Q: The target is a DUF3299 domain-containing protein from Motiliproteus, and its site is made mostly of loops.

Target sequence: MKVSSGLAKCLITAGVLLSTLLPSLSYAVDEVRALDWNDLMPAGFSDEALFADYDVSSFDDGDPEGQRRYEEFQEILQSAPVIESLDGQLISLPGFALPLEGDYEATSLFLLVPYFGACIHVPPPPSNQIVLVRADPGVKIETLFAPVKVSGRIRIESTDTGIAHAGYTMDLTNIETIEDF

Starting 92-residue minibinder: EIEIRLEDGLLKVKIKDGGKAYYFVFDPKNFYRILKRLAKIHGVEEEKAEEIFNEFLEYAEEKIEEGNDEETFEEIEKKLFELLEELWRRNQ

Predicted starting complex, target first:
Amino acid sequence: MKVSSGLAKCLITAGVLLSTLLPSLSYAVDEVRALDWNDLMPAGFSDEALFADYDVSSFDDGDPEGQRRYEEFQEILQSAPVIESLDGQLISLPGFALPLEGDYEATSLFLLVPYFGACIHVPPPPSNQIVLVRADPGVKIETLFAPVKVSGRIRIESTDTGIAHAGYTMDLTNIETIEDF
Amino acid sequence: EIEIRLEDGLLKVKIKDGGKAYYFVFDPKNFYRILKRLAKIHGVEEEKAEEIFNEFLEYAEEKIEEGNDEETFEEIEKKLFELLEELWRRNQ
């Protein structure tokens, strides 16, 4: 007896329903969020308030109390809180690029920072205002601290690069030069 | 009002604004680390990074002796970034 014709209709119907669901799932995942540096800073953390509370003149090397306060300040900057809900999101972020690894034609690792000369100047930005960007394939960065807009998946990942402490990393998907900054 | 000092390997810049003083400081350790990374990227010996670092320190000391104001700081900062960019673009 022909039980197979009823099963064939069920399989065809199930296949159509499954194919209509796949585009909906894909659609929900791929939107790029345009962020700025304040969007990486949790509510209740303020670098302006932090810098206002620390008198930089007290960081004099000739004063042991000043030296201890400087070390405390550095620790706060290096361990700044991050926004956990950003983990794995596809974002874009404008900033300044400082190459760390690769070569001139194919930079594979760079810091993205909120202003020119960050991490050379003291105090450095808080760690929640520094992104370590991985580029595979490598990208060309023509000048140090080149103004760029990067796009990619941001991760919650604390990294000590020896130059700076980054609270976030990014796997780069796009980079463009900012001419009007 | 700006005052510039080179103390214990830190370039300290004091800026007075409305009765508060702000220090802007170069950390020579980070500058030297950046120089070393740039030298490594270009396959250049570490001694080149040390030469550039010492050139910067000598320039800064000479400039501080000549003047100690905002223009002096701007010249020292400009020299620092010029030296970094020269190393970055060596293969040009």

How do they meet?

A: The binder's third strand pairs with target I120 and V122, while its first and third helices cover target I120, L144 and I163. All structures and binding outcomes here are computed predictions, not measurements. Each candidate modifies the reference, the best design so far.

Q: How does D8→G + G9→N + V25→A stack up against the start?

A: Ahead in predicted binding, so it becomes the reference. Losing D8 removes a negative charge beside target D61, plausibly easing repulsion, and the N9 backbone hydrogen-bonds to that aspartate. A25 keeps the backbone pairing with target V122, and binder K12 gains a bond to the backbone of target F59.

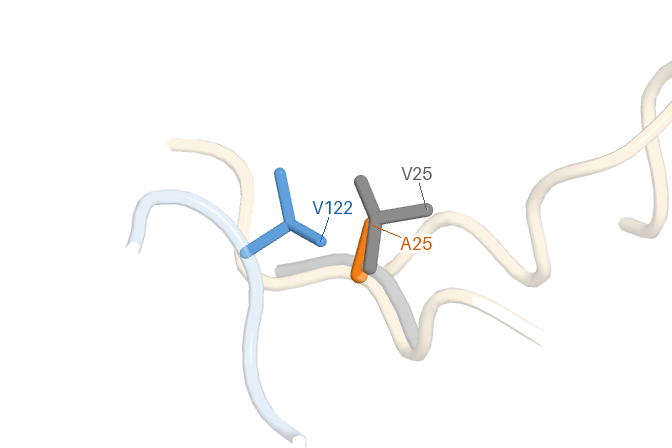
V25→A beside target V122, with the old side chain gray, the new one orange and target residues blue. Here and below, any dashes link polar atoms that lie close in one sampled model; the text counts only contacts that most of the models share.

Q: Would G8→D + D27→H + N30→S bind more weakly or more strongly?

A: More weakly, the prediction says. H27 loses the backbone pairing with target I120, and the shorter S30 loses asparagine's hydrogen bonds to the target backbone at C119 and I163. Either loss could matter. D8 makes no lasting contact.

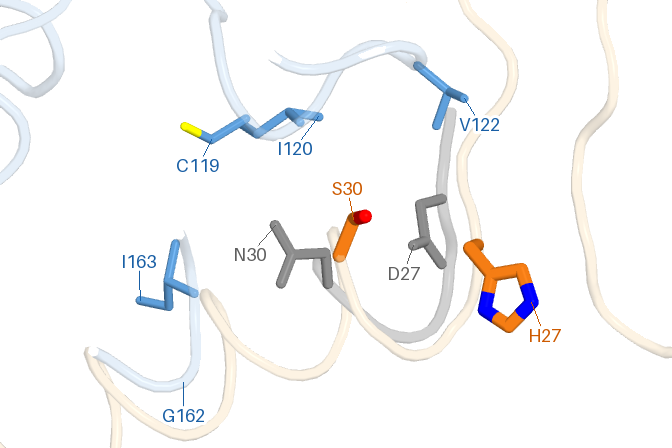
N30→S and D27→H near target C119, I120, V122 and I163.

Q: Is L10→F + W88→Y an upgrade?

A: No, a predicted downgrade. On strand 2, F10 grazes target D61 instead of V122. On helix 3, Y88 keeps tryptophan's partners, target P99, Y104, I141, T143 and L144, so the contacts don't explain the drop.

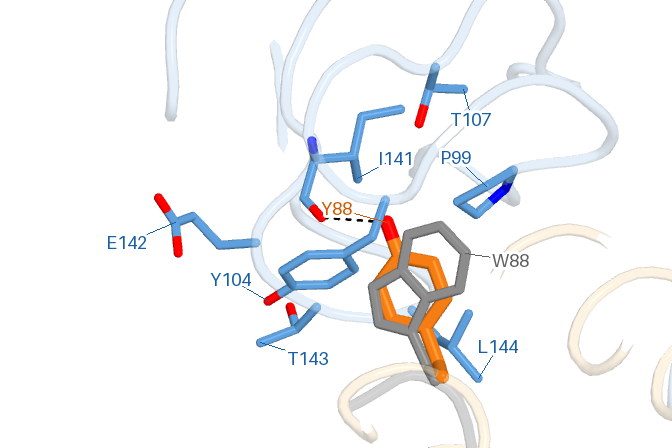
W88→Y among target P99, Y104, I141, T143 and L144.

Q: Is L10→I + Y23→M + R37→M tolerated without loss of affinity?

A: No, modelled affinity falls. M23 still rests against target V56 and S57, and I10 has no stable partner. On helix 1, M37 gives up arginine's contact with target I163 and its bond to the backbone of target T161. That may contribute, as may losing the binder's K12 bond.

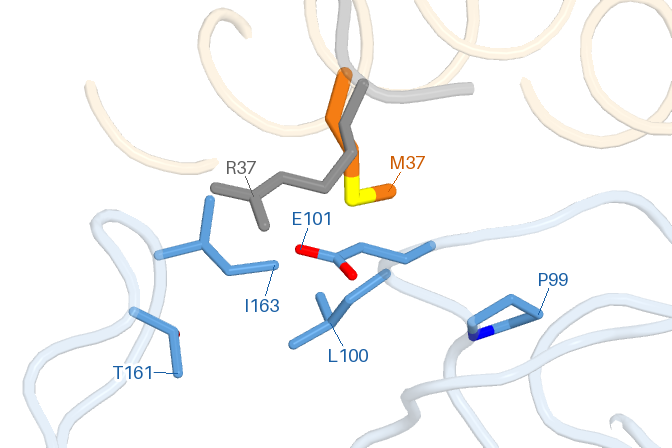
R37→M near target P99, L100, T161 and I163.

Q: How does A21→R + E85→K compare with the reference?

A: Far behind in predicted binding. Position 21 engages nothing either way. On helix 3, E85 lies against target T143 and hydrogen-bonds to the backbone of target L144, whereas K85 only skims them. Lysine cannot accept a hydrogen bond as glutamate does, a likely cost. Binder K12 also loses its bond.

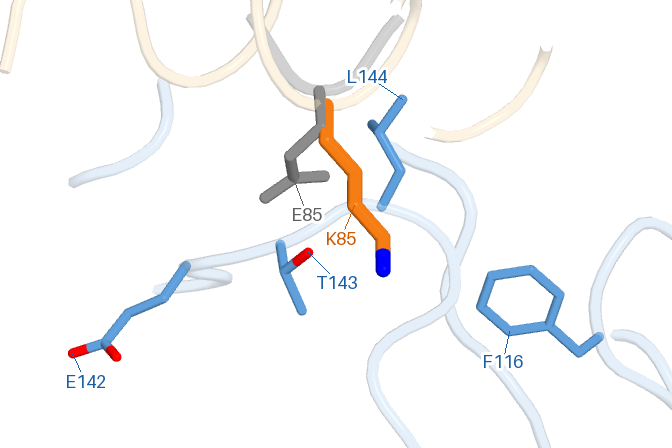
E85→K beside target T143 and L144.

Q: Would L10→F + R37→K weaken binding or strengthen it?

A: Probably neither; the predictions are roughly equal, and the reference stays. F10 finds no steady partner, and K37 only brushes target L100, T161 and I163. Arginine's closer contacts there may therefore be dispensable, at least when the positive charge remains.

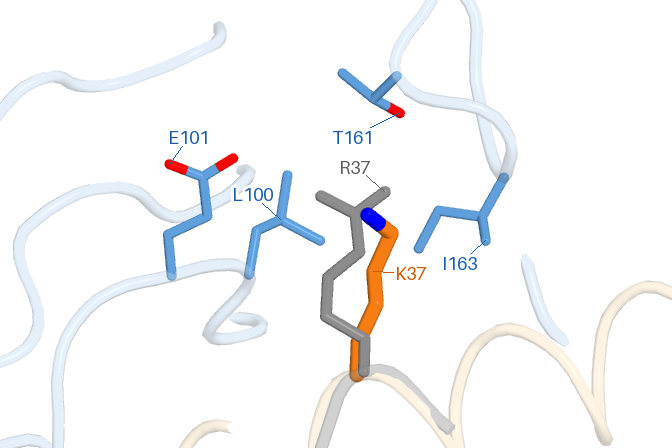
R37→K near target L100, T161 and I163.

Q: Is I41→V + Q92→L a step up?

A: No, a computed step down. On helix 1, I41 covers target P99, L100, E101 and D103, while the smaller valine meets only target G102, suggesting that reach matters. Binder L38 also loses target L144, although binder H42 and L84 gain contacts. Position 92 has no persistent contact either way.

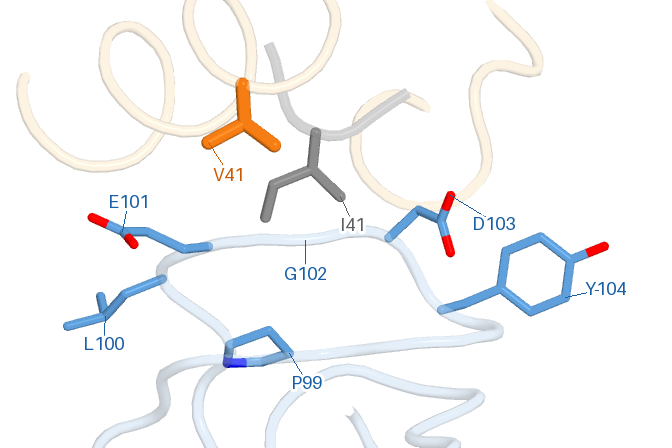
I41→V beside target P99 through Y104.

Q: Does affinity survive D27→V + E85→Y?

A: No, predicted affinity drops sharply. D27 and E85 bond to the target backbone at I120 and L144 respectively, but this candidate cannot be placed reliably, so its contacts offer no explanation.

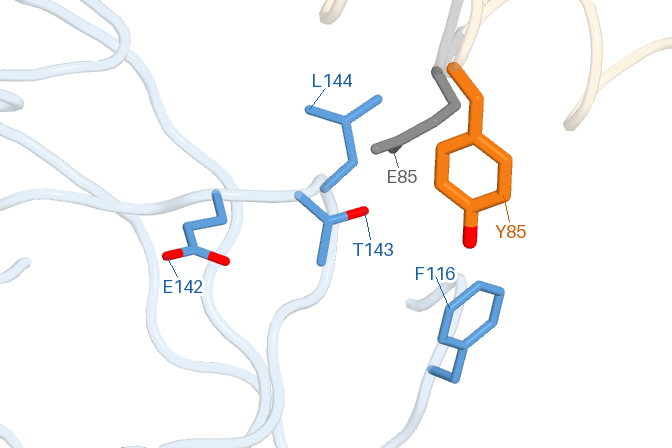
E85→Y with target F116, E142, T143 and L144.

Q: Where does Y23→W + Q92→N stand against the reference?

A: Roughly level in the predictions, so it isn't kept. W23 retains target S57 but loses V56, while the binder's terminal N92 picks up target Y104. The larger ring brings no evident benefit.

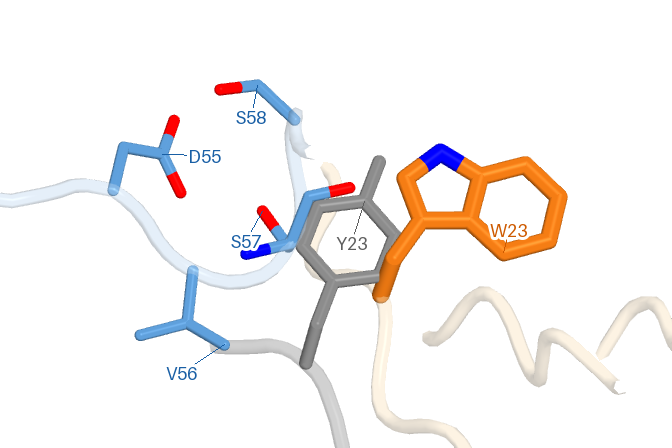
Y23→W near target V56 and S57.

Q: Would N9→Y + I34→A bind more weakly or more strongly?

A: Much more weakly, by prediction. Y9 loses the bond to target D61. On helix 1, A34 hardly reaches target I120 and I163, which isoleucine covers, and binder F26 and R37 lose packing there too. A hollow in this hydrophobic patch is a plausible cause, though neither substitution is isolated.

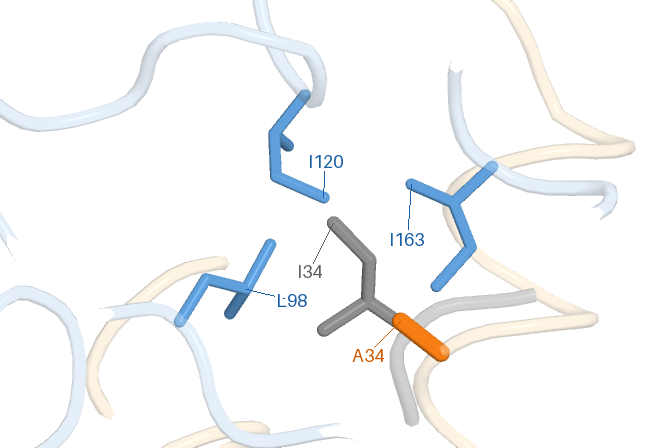
I34→A facing target L98, I120 and I163.

Q: Is L10→F + I41→M an upgrade?

A: Yes, a predicted upgrade, and the new reference. M41 keeps isoleucine's partners and adds target G102 and T107; its long, flexible side chain seems suited to this stretch. F10, like leucine, only grazes target V122 here, so the contacts point toward methionine without proving it responsible.

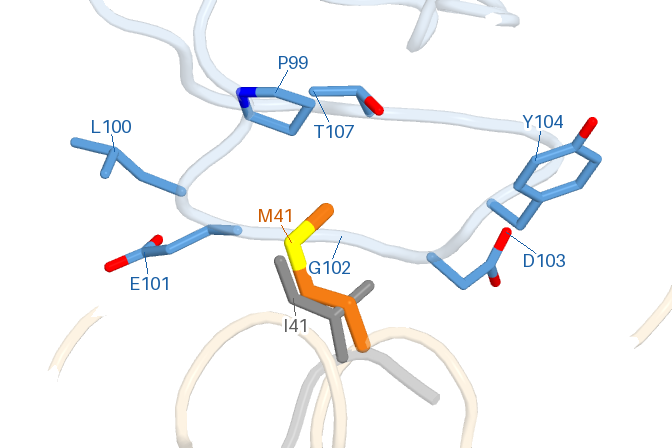
I41→M beside target P99 through Y104 and T107.

Q: Is H42→Q + L84→M tolerated?

A: Yes, and computed affinity even improves, so both carry forward. Q42 loosens contact with target Y104, but on helix 3, M84 settles against target I120 and L144, which leucine scarcely reaches. Fuller hydrophobic packing may explain the gain.

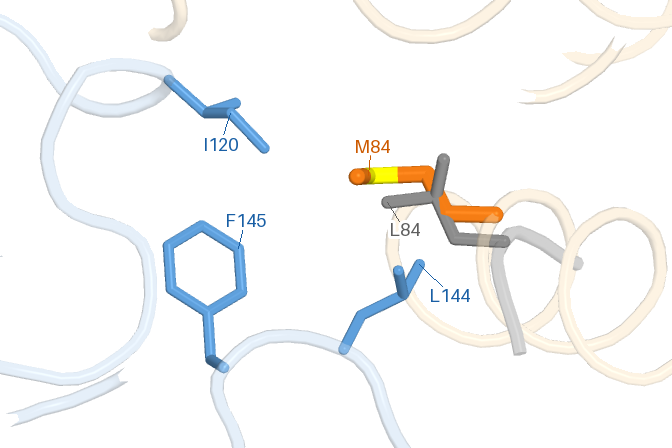
L84→M near target I120, L144 and F145.

Q: How does N30→Y + M41→L stack up?

A: Far behind in modelled binding. Y30 trades bonds to the target backbone at C119 and I163 for one to target Q74. The branched L41 keeps only target L100 and E101 from methionine's broad footprint. Both changes could hurt.

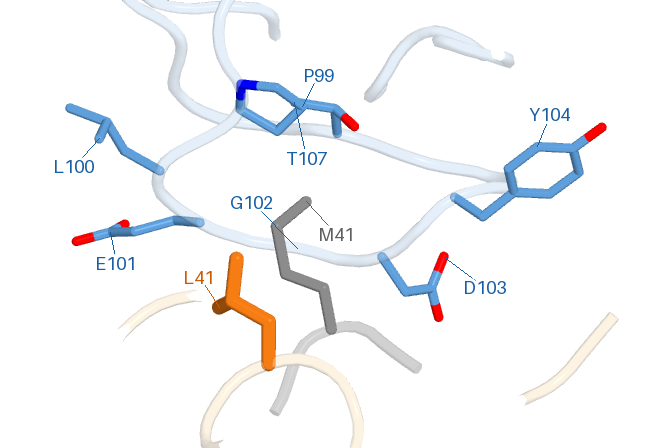
M41→L beside target P99 through Y104 and T107.

Q: Would D27→S + P28→L weaken binding or strengthen it?

A: Strengthen it, the prediction says, and this becomes the reference. S27 keeps the backbone pairing with target I120 but stops packing against target V122. At the start of helix 1, neither proline nor leucine holds a target contact. The contacts leave this gain unexplained.

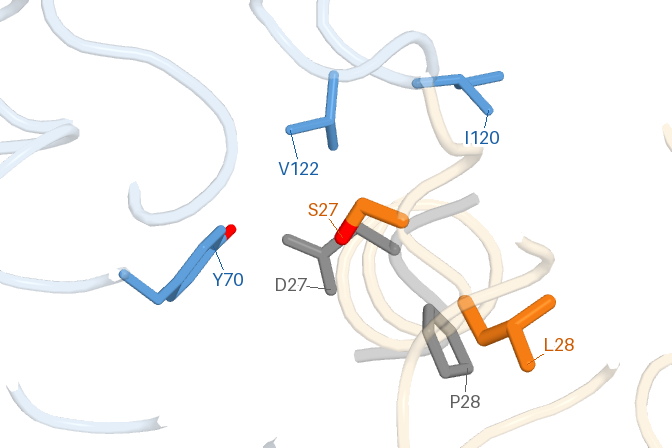
D27→S and P28→L near target Y70, I120 and V122.

Q: Is F10→S + M41→K an upgrade?

A: No, a large predicted downgrade. In this reference F10 nestles against target F59, Y70 and V122, all of which serine loses. K41 retains only target E101, whose salt bridge with binder R37 disappears. Both substitutions remove nonpolar packing, a likely reason for the fall.

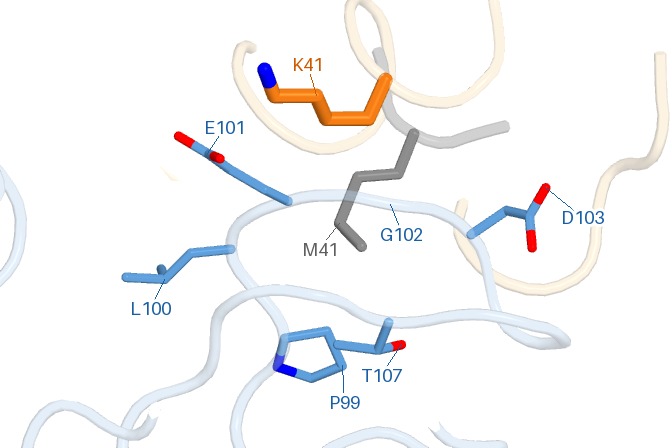
M41→K beside target P99 through D103 and T107.

Q: Which design is best overall?

A: The one carrying D8→G + G9→N + L10→F + V25→A + D27→S + P28→L + I41→M + H42→Q + L84→M. It is predicted to bind far better than the start, with a confidently modelled interface.

Final sequence: EIEIRLEGNFLKVKIKDGGKAYYFAFSLKNFYRILKRLAKMQGVEEEKAEEIFNEFLEYAEEKIEEGNDEETFEEIEKKLFELMEELWRRNQ

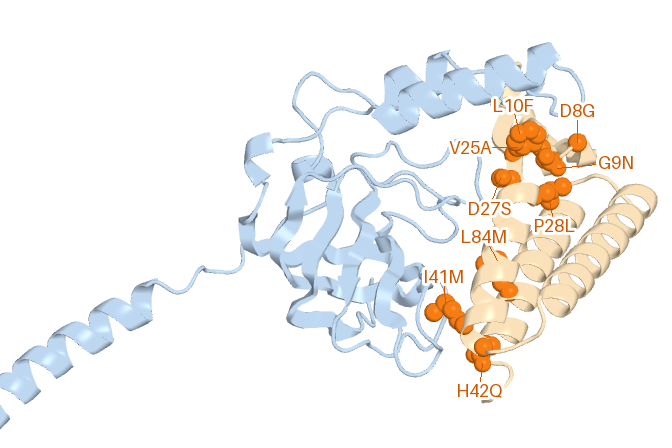
The final complex, with the target pale blue, the binder pale orange and side chains that differ from the start as orange spheres.

Q: What does this target want from a binder?

A: The predictions favor substantial nonpolar side chains: I34 and M84 over the target's I120, L144 and I163 patch, M41 along target P99 to D103, and F10 against target F59, Y70 and V122. The binder's aromatic F26, F81 and W88 extend that packing. They also favor hydrogen bonds to the target backbone, through strand pairing at binder positions 25 and 27, where small residues suffice, and through the polar side chains of N30 and E85. An uncharged binder loop appears to suit target D61.

Since substitutions come in groups, individual lessons are inferences. The predictions argue against shrinking binder position 34, placing valine, leucine or lysine at 41 or serine at 10, removing the positive charge at 37, and replacing N30 or E85.